Q: The target is an MPN domain-containing protein from Acidobacteriota.

Target sequence: MTLPRALYRALVEEARHSLPNECCGLLGGHGQAVKEILPAANALSSPTMFEIAPRELFELMRRLRNKQLQLVGIYHSHPAGDNAPSARDRERAYYPEAAYVIVSPAPEAPRPVRAFRLRGQEWDEWEVEVVD

Starting minibinder: PSPEEAAEIEAELQTLLKKVAAIMRGTATESDADIEKQIQDLVAKAKGAGLDELYEIVSDLLEITMDVVRALNQ

Co-folded model of the target and the binder:
Amino acid sequence: MTLPRALYRALVEEARHSLPNECCGLLGGHGQAVKEILPAANALSSPTMFEIAPRELFELMRRLRNKQLQLVGIYHSHPAGDNAPSARDRERAYYPEAAYVIVSPAPEAPRPVRAFRLRGQEWDEWEVEVVD
Amino acid sequence: PSPEEAAEIEAELQTLLKKVAAIMRGTATESDADIEKQIQDLVAKAKGAGLDELYEIVSDLLEITMDVVRALNQ
């Protein structure tokens, strides 16, 4: 997955600004190339779970379609944990064809943005290439 | 267009939004085909009522749902 540096920074800043709650949203683009972040409200307002309300999810999908962008991934943050998928993240992986992007708000995180795809019952980590 | 008919179509839209979200979650209790048909029927109802904005919204929901179902079957 390729991620412009400005969008990489925007993801990390959103995760920090949403503390103590999980932030979430969609990543739009083409193939594995991210072009746009579409932030969503976390309907759960929770530090350990996220959900995008059905009407908001639909409106975000309409925005992607109107901009001729594809859904590249779905992101959320882990305010108190590492940036690896949990068992709960696996159980709530609602979009099997999308990349699942996990963002750490921690100031010293060596890899604050990681990407995964669910393959059967296991996560397959994809490289995040930050581009200039 | 009748305010009552517009309100009825908006209520049906809210129900279908929840059903499409359930498809995405893997918790749907109806077949994908049944849900798609319900959306198609609502598209026709909005068009027949002359509710242009609702017709466009429900048409977009149909297209998005078809894309989601196709992706899940790959």

A: All structures and effects on binding described here are computed, not measured, and reflect how a structure prediction model judges the interface.

Q: What does I57L+L61Y do to the binder?

A: Both positions lie in the binder's third helix, against the target's F58. The variant is predicted to bind far more weakly than the starting design, which remains the reference. The model finds no reliable placement for it. A larger, more polar tyrosine may crowd F58, but the effects of the two changes cannot be separated here.

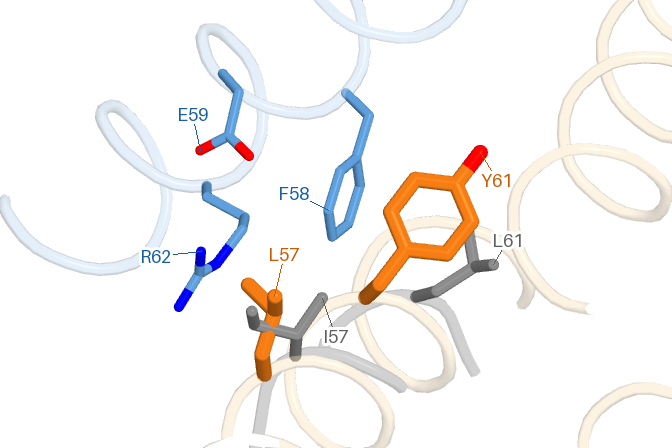
I57L+L61Y is overlaid on the reference pose near target F58, E59 and R62, with old side chains in gray, new ones in orange and target residues in blue. Here and below, any dashes link polar atoms that lie close in one sampled model; the text follows the consensus of the predictions, so the two can differ.

Q: How about L13R+E63K?

A: Binder L13, in the first helix, has no consistent target contact, while E63, in the third, rests against target R65. By the model, this variant is much less likely to bind, and its position is uncertain. One plausible cause is that lysine puts a positive charge beside the positive R65.

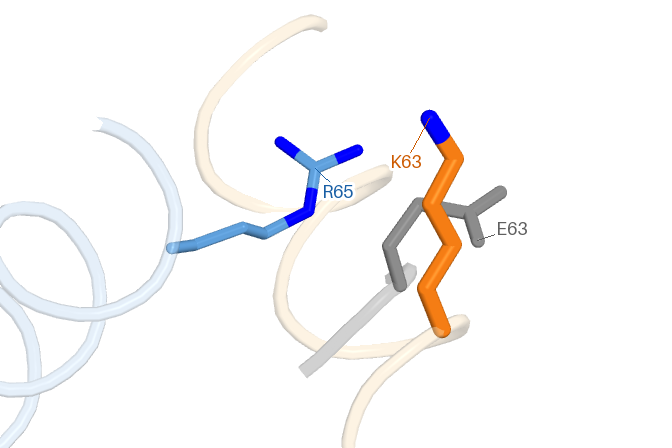
E63K is superimposed on the reference pose beside target R65.

Q: What happens with L17Q alone?

A: L17, in the binder's first helix, lies against target R55 and F58. The change is expected to hurt badly. No dependable complex emerges, probably because a polar amide is a poor substitute for leucine against an aromatic ring and the hydrocarbon stem of an arginine.

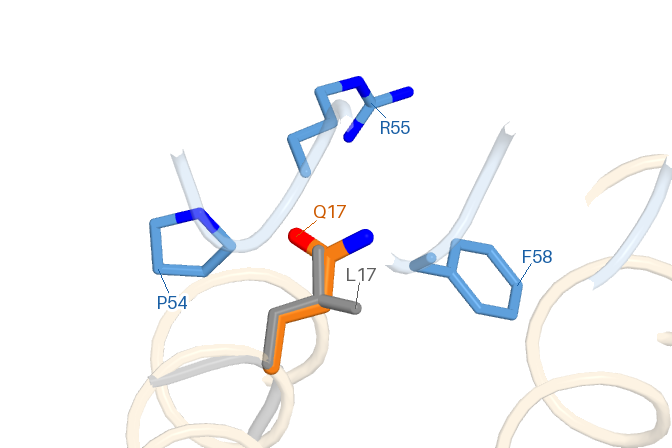
L17Q is laid over the reference pose with target P54, R55 and F58.

Q: And D60L?

A: The binder's D60, in the third helix, touches target F58 and forms a salt bridge with target R62. Predicted binding is far weaker with leucine, and the model cannot settle on an arrangement. Leucine might suit the ring, but it has no charge to offer R62, which suggests that the salt bridge matters.

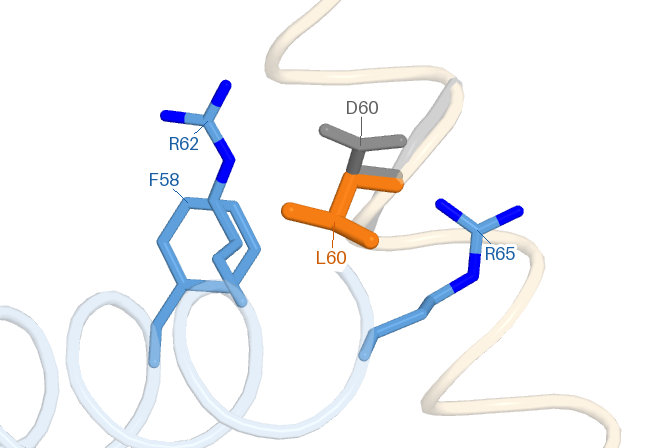
D60L is shown on the reference pose among target F58, R62 and R65.

Q: How does R25Q+I64Q fare?

A: R25, in the binder's first helix, forms a salt bridge with target E51 and leans on Y94. Binder I64, in the third, contacts target F58 and M61. Together the changes make binding much less likely, by the model, and leave no clear pose. Losing the charge pair, the nonpolar packing or both could be responsible.

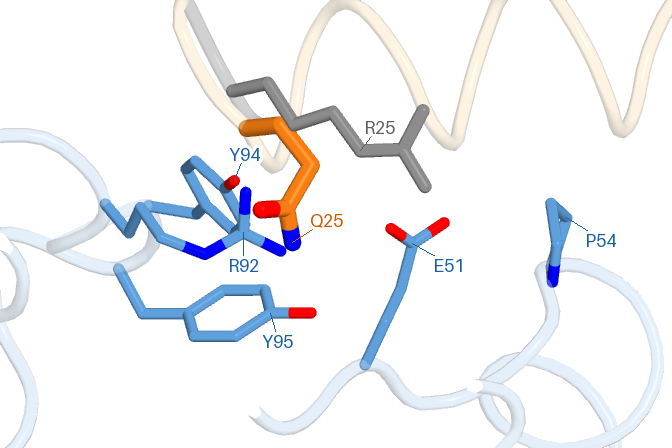
R25Q is overlaid on the reference pose near target E51, Y94 and Y95.

Q: What about Q14L+R25S?

A: Binder Q14, in the first helix, only grazes target R55, and R25 is again the partner of target E51 and Y94. This variant is predicted to bind more weakly, with an uncertain placement. Short, neutral serine cannot replace the salt bridge, a likely cost, though Q14L may also affect the result.

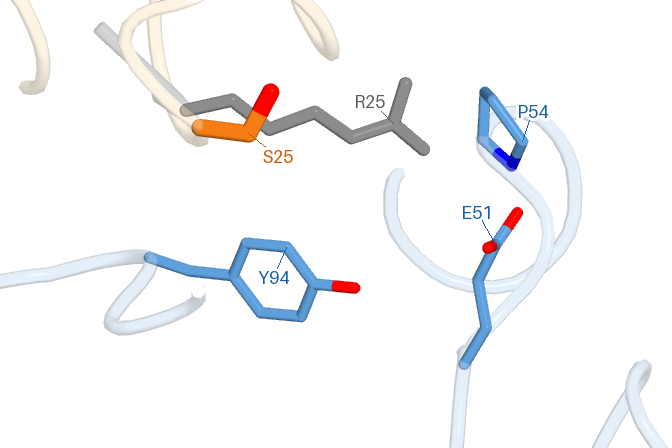
R25S is shown with target E51, P54 and Y94.

Q: What does the model make of R25H+D60F?

A: These changes replace the binder residues that pair with target E51 and R62. They are expected to hurt greatly, and no trustworthy pose results. Histidine is mostly uncharged at neutral pH and phenylalanine is nonpolar, so both salt bridges are probably lost.

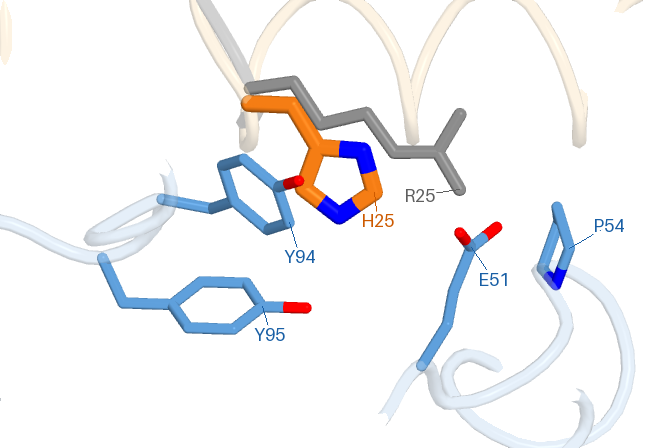
R25H is superimposed on the reference pose beside target E51, P54, Y94 and Y95.

Q: And A21Q+D60E?

A: Binder A21, in the first helix, sits against target P54, while D60 meets target F58 and R62. Predicted binding is about the same, so the starting design stays the reference.

The new Q21 touches target P54 and L57 and hydrogen-bonds to the backbone of I52. Binder E60 keeps the R62 salt bridge but leaves F58. Elsewhere, binder K18 reaches P54, binder A71 loses target E97, and binder R25 comes near the like-charged target R92. The gains and losses may cancel, and keeping an acid at position 60 seems to preserve what matters there.

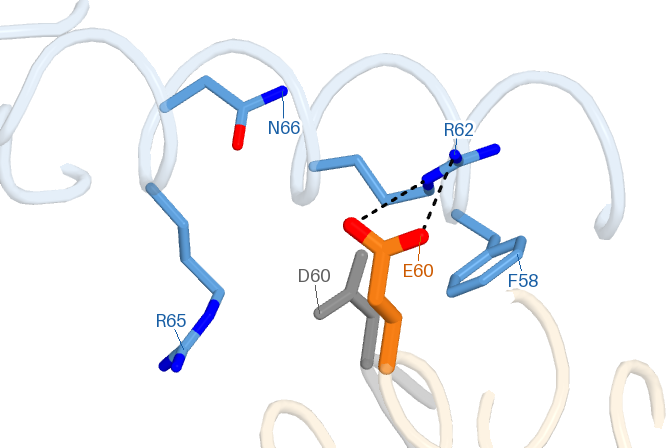
D60E appears with target F58, R62, R65 and N66.

Q: What is the effect of Q14Y+M24V?

A: In the binder's first helix, Q14 brushes target R55 and M24 rests on target L57. The variant is far less likely to bind, by the model, which cannot place it reliably. Valine may be too short to fill methionine's space and is less favorable in a helix, although the bulky tyrosine could contribute too.

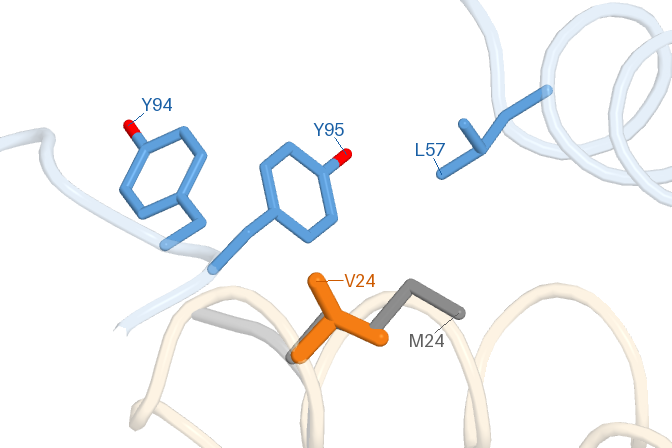
M24V is laid over the reference pose near target L57, Y94 and Y95.

Q: How about M24R+I57Y?

A: Binder M24 contacts target L57, and binder I57 contacts target F58. Much weaker binding is predicted, without a well-defined complex. Both sites are hydrophobic, so a charge at one or a large ring with a hydroxyl at the other may fit poorly.

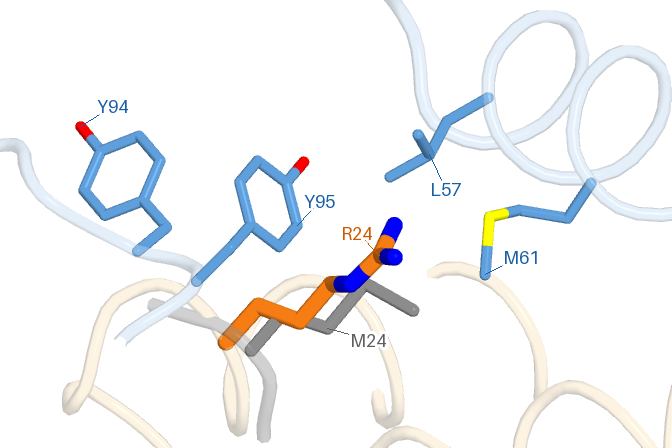
M24R is shown on the reference pose with target L57, M61, Y94 and Y95.

Q: What comes of I64T+A71P?

A: Both are in the binder's third helix, with I64 against target F58 and M61, and A71 against target E97. The pair is expected to make little difference and is not carried forward. T64 still touches F58 and M61, P71 has no lasting contact, and binder V68 now meets M61. Threonine's branched shape may stand in for isoleucine, and proline may be tolerated because the helix is near its end.

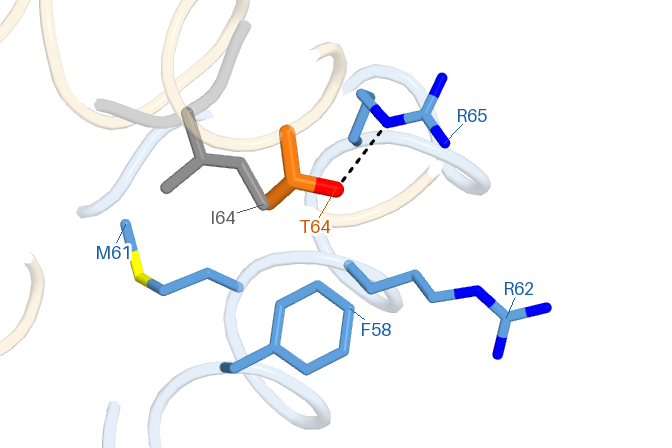
I64T is shown among target F58, M61, R62 and R65.

Q: And Q74V?

A: Q74 is the binder's terminal loop residue and makes only glancing contact with target E97. With valine, the design is predicted to bind more weakly, and its pose becomes uncertain. So faint a contact does not readily explain the loss.

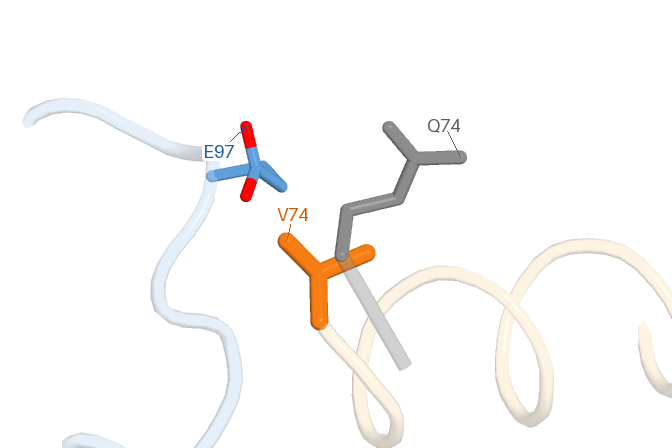
Q74V appears beside target E97.

Q: What does Q40K+I57L do?

A: Binder Q40, in the second helix, has no regular contact with the target, while I57 lies on target F58. This variant is predicted to bind much more tightly and becomes the reference.

K40 also stays clear of the target, and the binder's new L57 packs against target R62. Binder K18 gains a contact with target P54, and the backbone of binder M24 hydrogen-bonds to that of target Y95. Leucine may let the helices seat better, though neither change is tested alone. Since I57L is also in I57L+L61Y, tyrosine now looks the likelier problem in that pair.

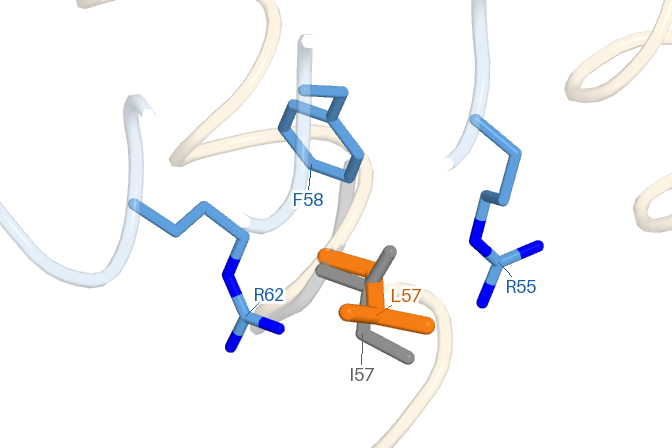
I57L is shown with target R55, F58 and R62.

Q: How does L51A+L72I compare with that reference?

A: Binder L51 is in a loop with no persistent target contact, and L72, in the third helix, rests on target P96. The changes are expected to help, and both join Q40K+I57L in the reference. A51 makes no steady contact either, and I72 only skims P96, so the contacts leave the gain unexplained.

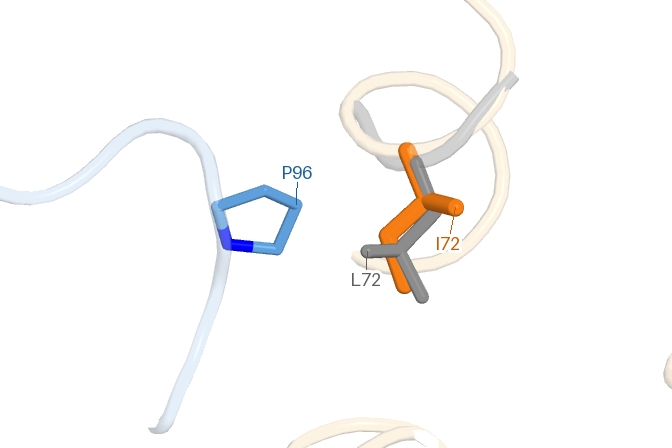
L72I appears next to target P96.

Q: What about L17E+T65H?

A: In this reference, binder L17 touches target P54, R55 and F58, while T65, in the third helix, has no stable partner on the target. By the model, binding becomes far less likely.

E17 still touches R55 and F58 and forms a salt bridge with R55, but it loses P54. Binder D60 also loses target F58, and binder I64 loses target R62. H65 makes no steady contact. Taken with L17Q, this suggests that position 17 needs a nonpolar side chain even when a salt bridge is available, though T65H may share the blame.

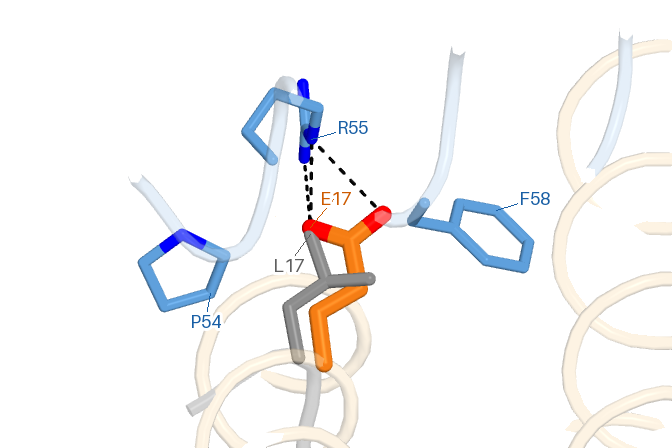
L17E is shown with target P54, R55 and F58.

Q: And L13E+M24W?

A: Binder L13 now lightly touches target R55. Binder M24 lies against target L57 and Y95 and makes the backbone hydrogen bond to Y95. The variant is predicted to bind far more weakly and has no convincing pose. Rigid tryptophan may be too large for a space that flexible methionine fits, but an effect of L13E cannot be excluded.

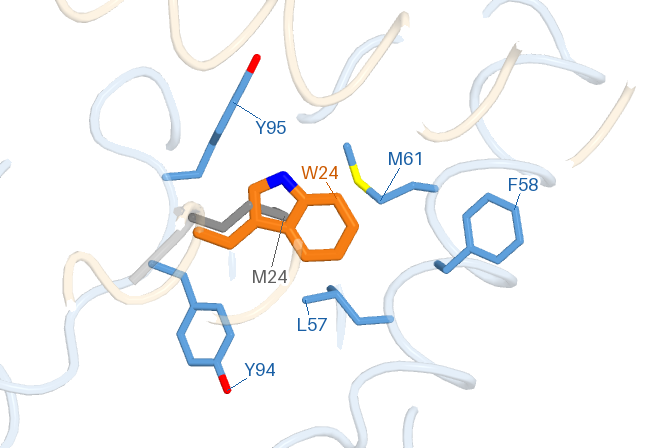
M24W is overlaid on the reference pose near target L57, M61, Y94 and Y95.

Q: What happens with D60A?

A: Binder D60 still contacts target F58 and pairs with R62. Alanine is expected to hurt severely, and the model cannot position the variant with confidence. Both small and large nonpolar residues fare poorly here, while a variant with glutamate holds level, which points to the negative charge as the important feature.

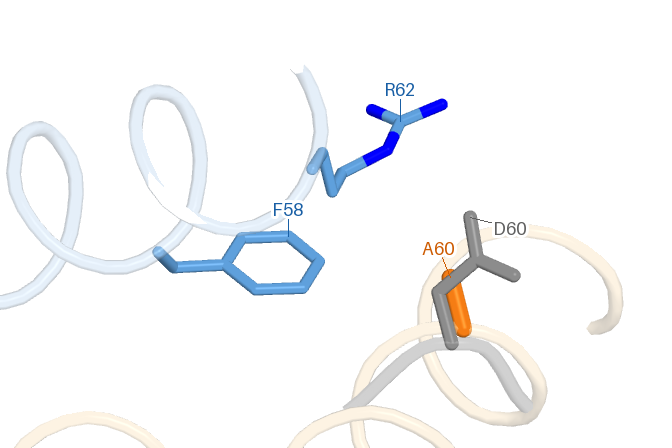
D60A appears with target F58 and R62.

Q: How does V20F fare?

A: V20, in the binder's first helix, has no sustained contact with the target. With phenylalanine, the design is predicted to bind more tightly and becomes the reference. F20 reaches target L57 and F58, while binder A71 loses its contact with target E97. The ring probably covers hydrophobic surface that valine is too short to reach.

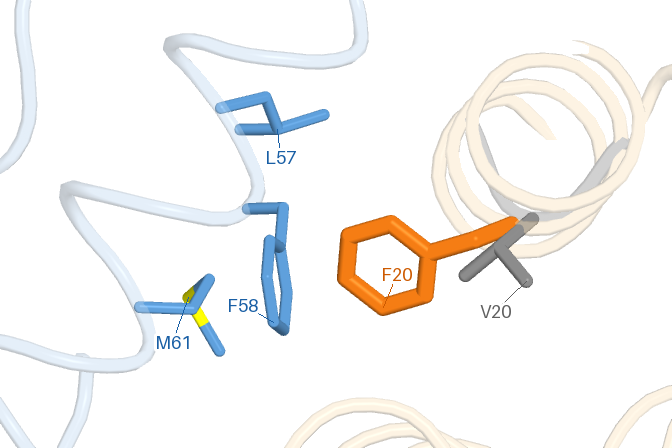
V20F is shown with target L57, F58 and M61.

Q: Which design ranks highest overall?

A: It is the one carrying V20F+Q40K+L51A+I57L+L72I. It is predicted to bind much more tightly than the starting design, and its interface is modelled with confidence.

Its sequence: PSPEEAAEIEAELQTLLKKFAAIMRGTATESDADIEKQIKDLVAKAKGAGADELYELVSDLLEITMDVVRAINQ

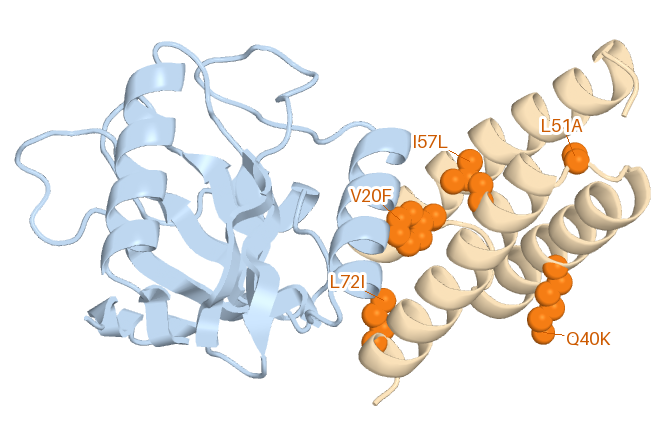
The whole final complex is shown with the target in pale blue, the binder in pale orange and the side chains that differ from the start as orange spheres.

Q: What does this target want from a binder?

A: The predictions favor nonpolar cover for the target's P54, L57, F58 and M61. The binder's first helix supplies L17, F20, A21 and M24, and its third supplies L57, L61 and I64. Single changes support leucine at 17 and phenylalanine at 20, while the evidence for methionine at 24 and leucine at 57 comes from paired changes. Binder M24 also holds target Y95 through a backbone hydrogen bond, and binder V68, A71 and I72 extend the packing over target Y95 and P96.

Around that patch, the predictions favor complementary charges. An acid at binder position 60, facing target R62 and R65, has the clearest support. Arginine at 25 suits target E51 and Y94, and in the final model binder E10 and E63 pair with target R55 and R65, respectively.

They argue against polar residues at binder position 17 and against removing the charge at 60. Less certainly, because those changes come in pairs, they also disfavor replacing R25, reversing the charge at 63, putting tyrosine at 61, or putting valine, arginine or tryptophan at 24.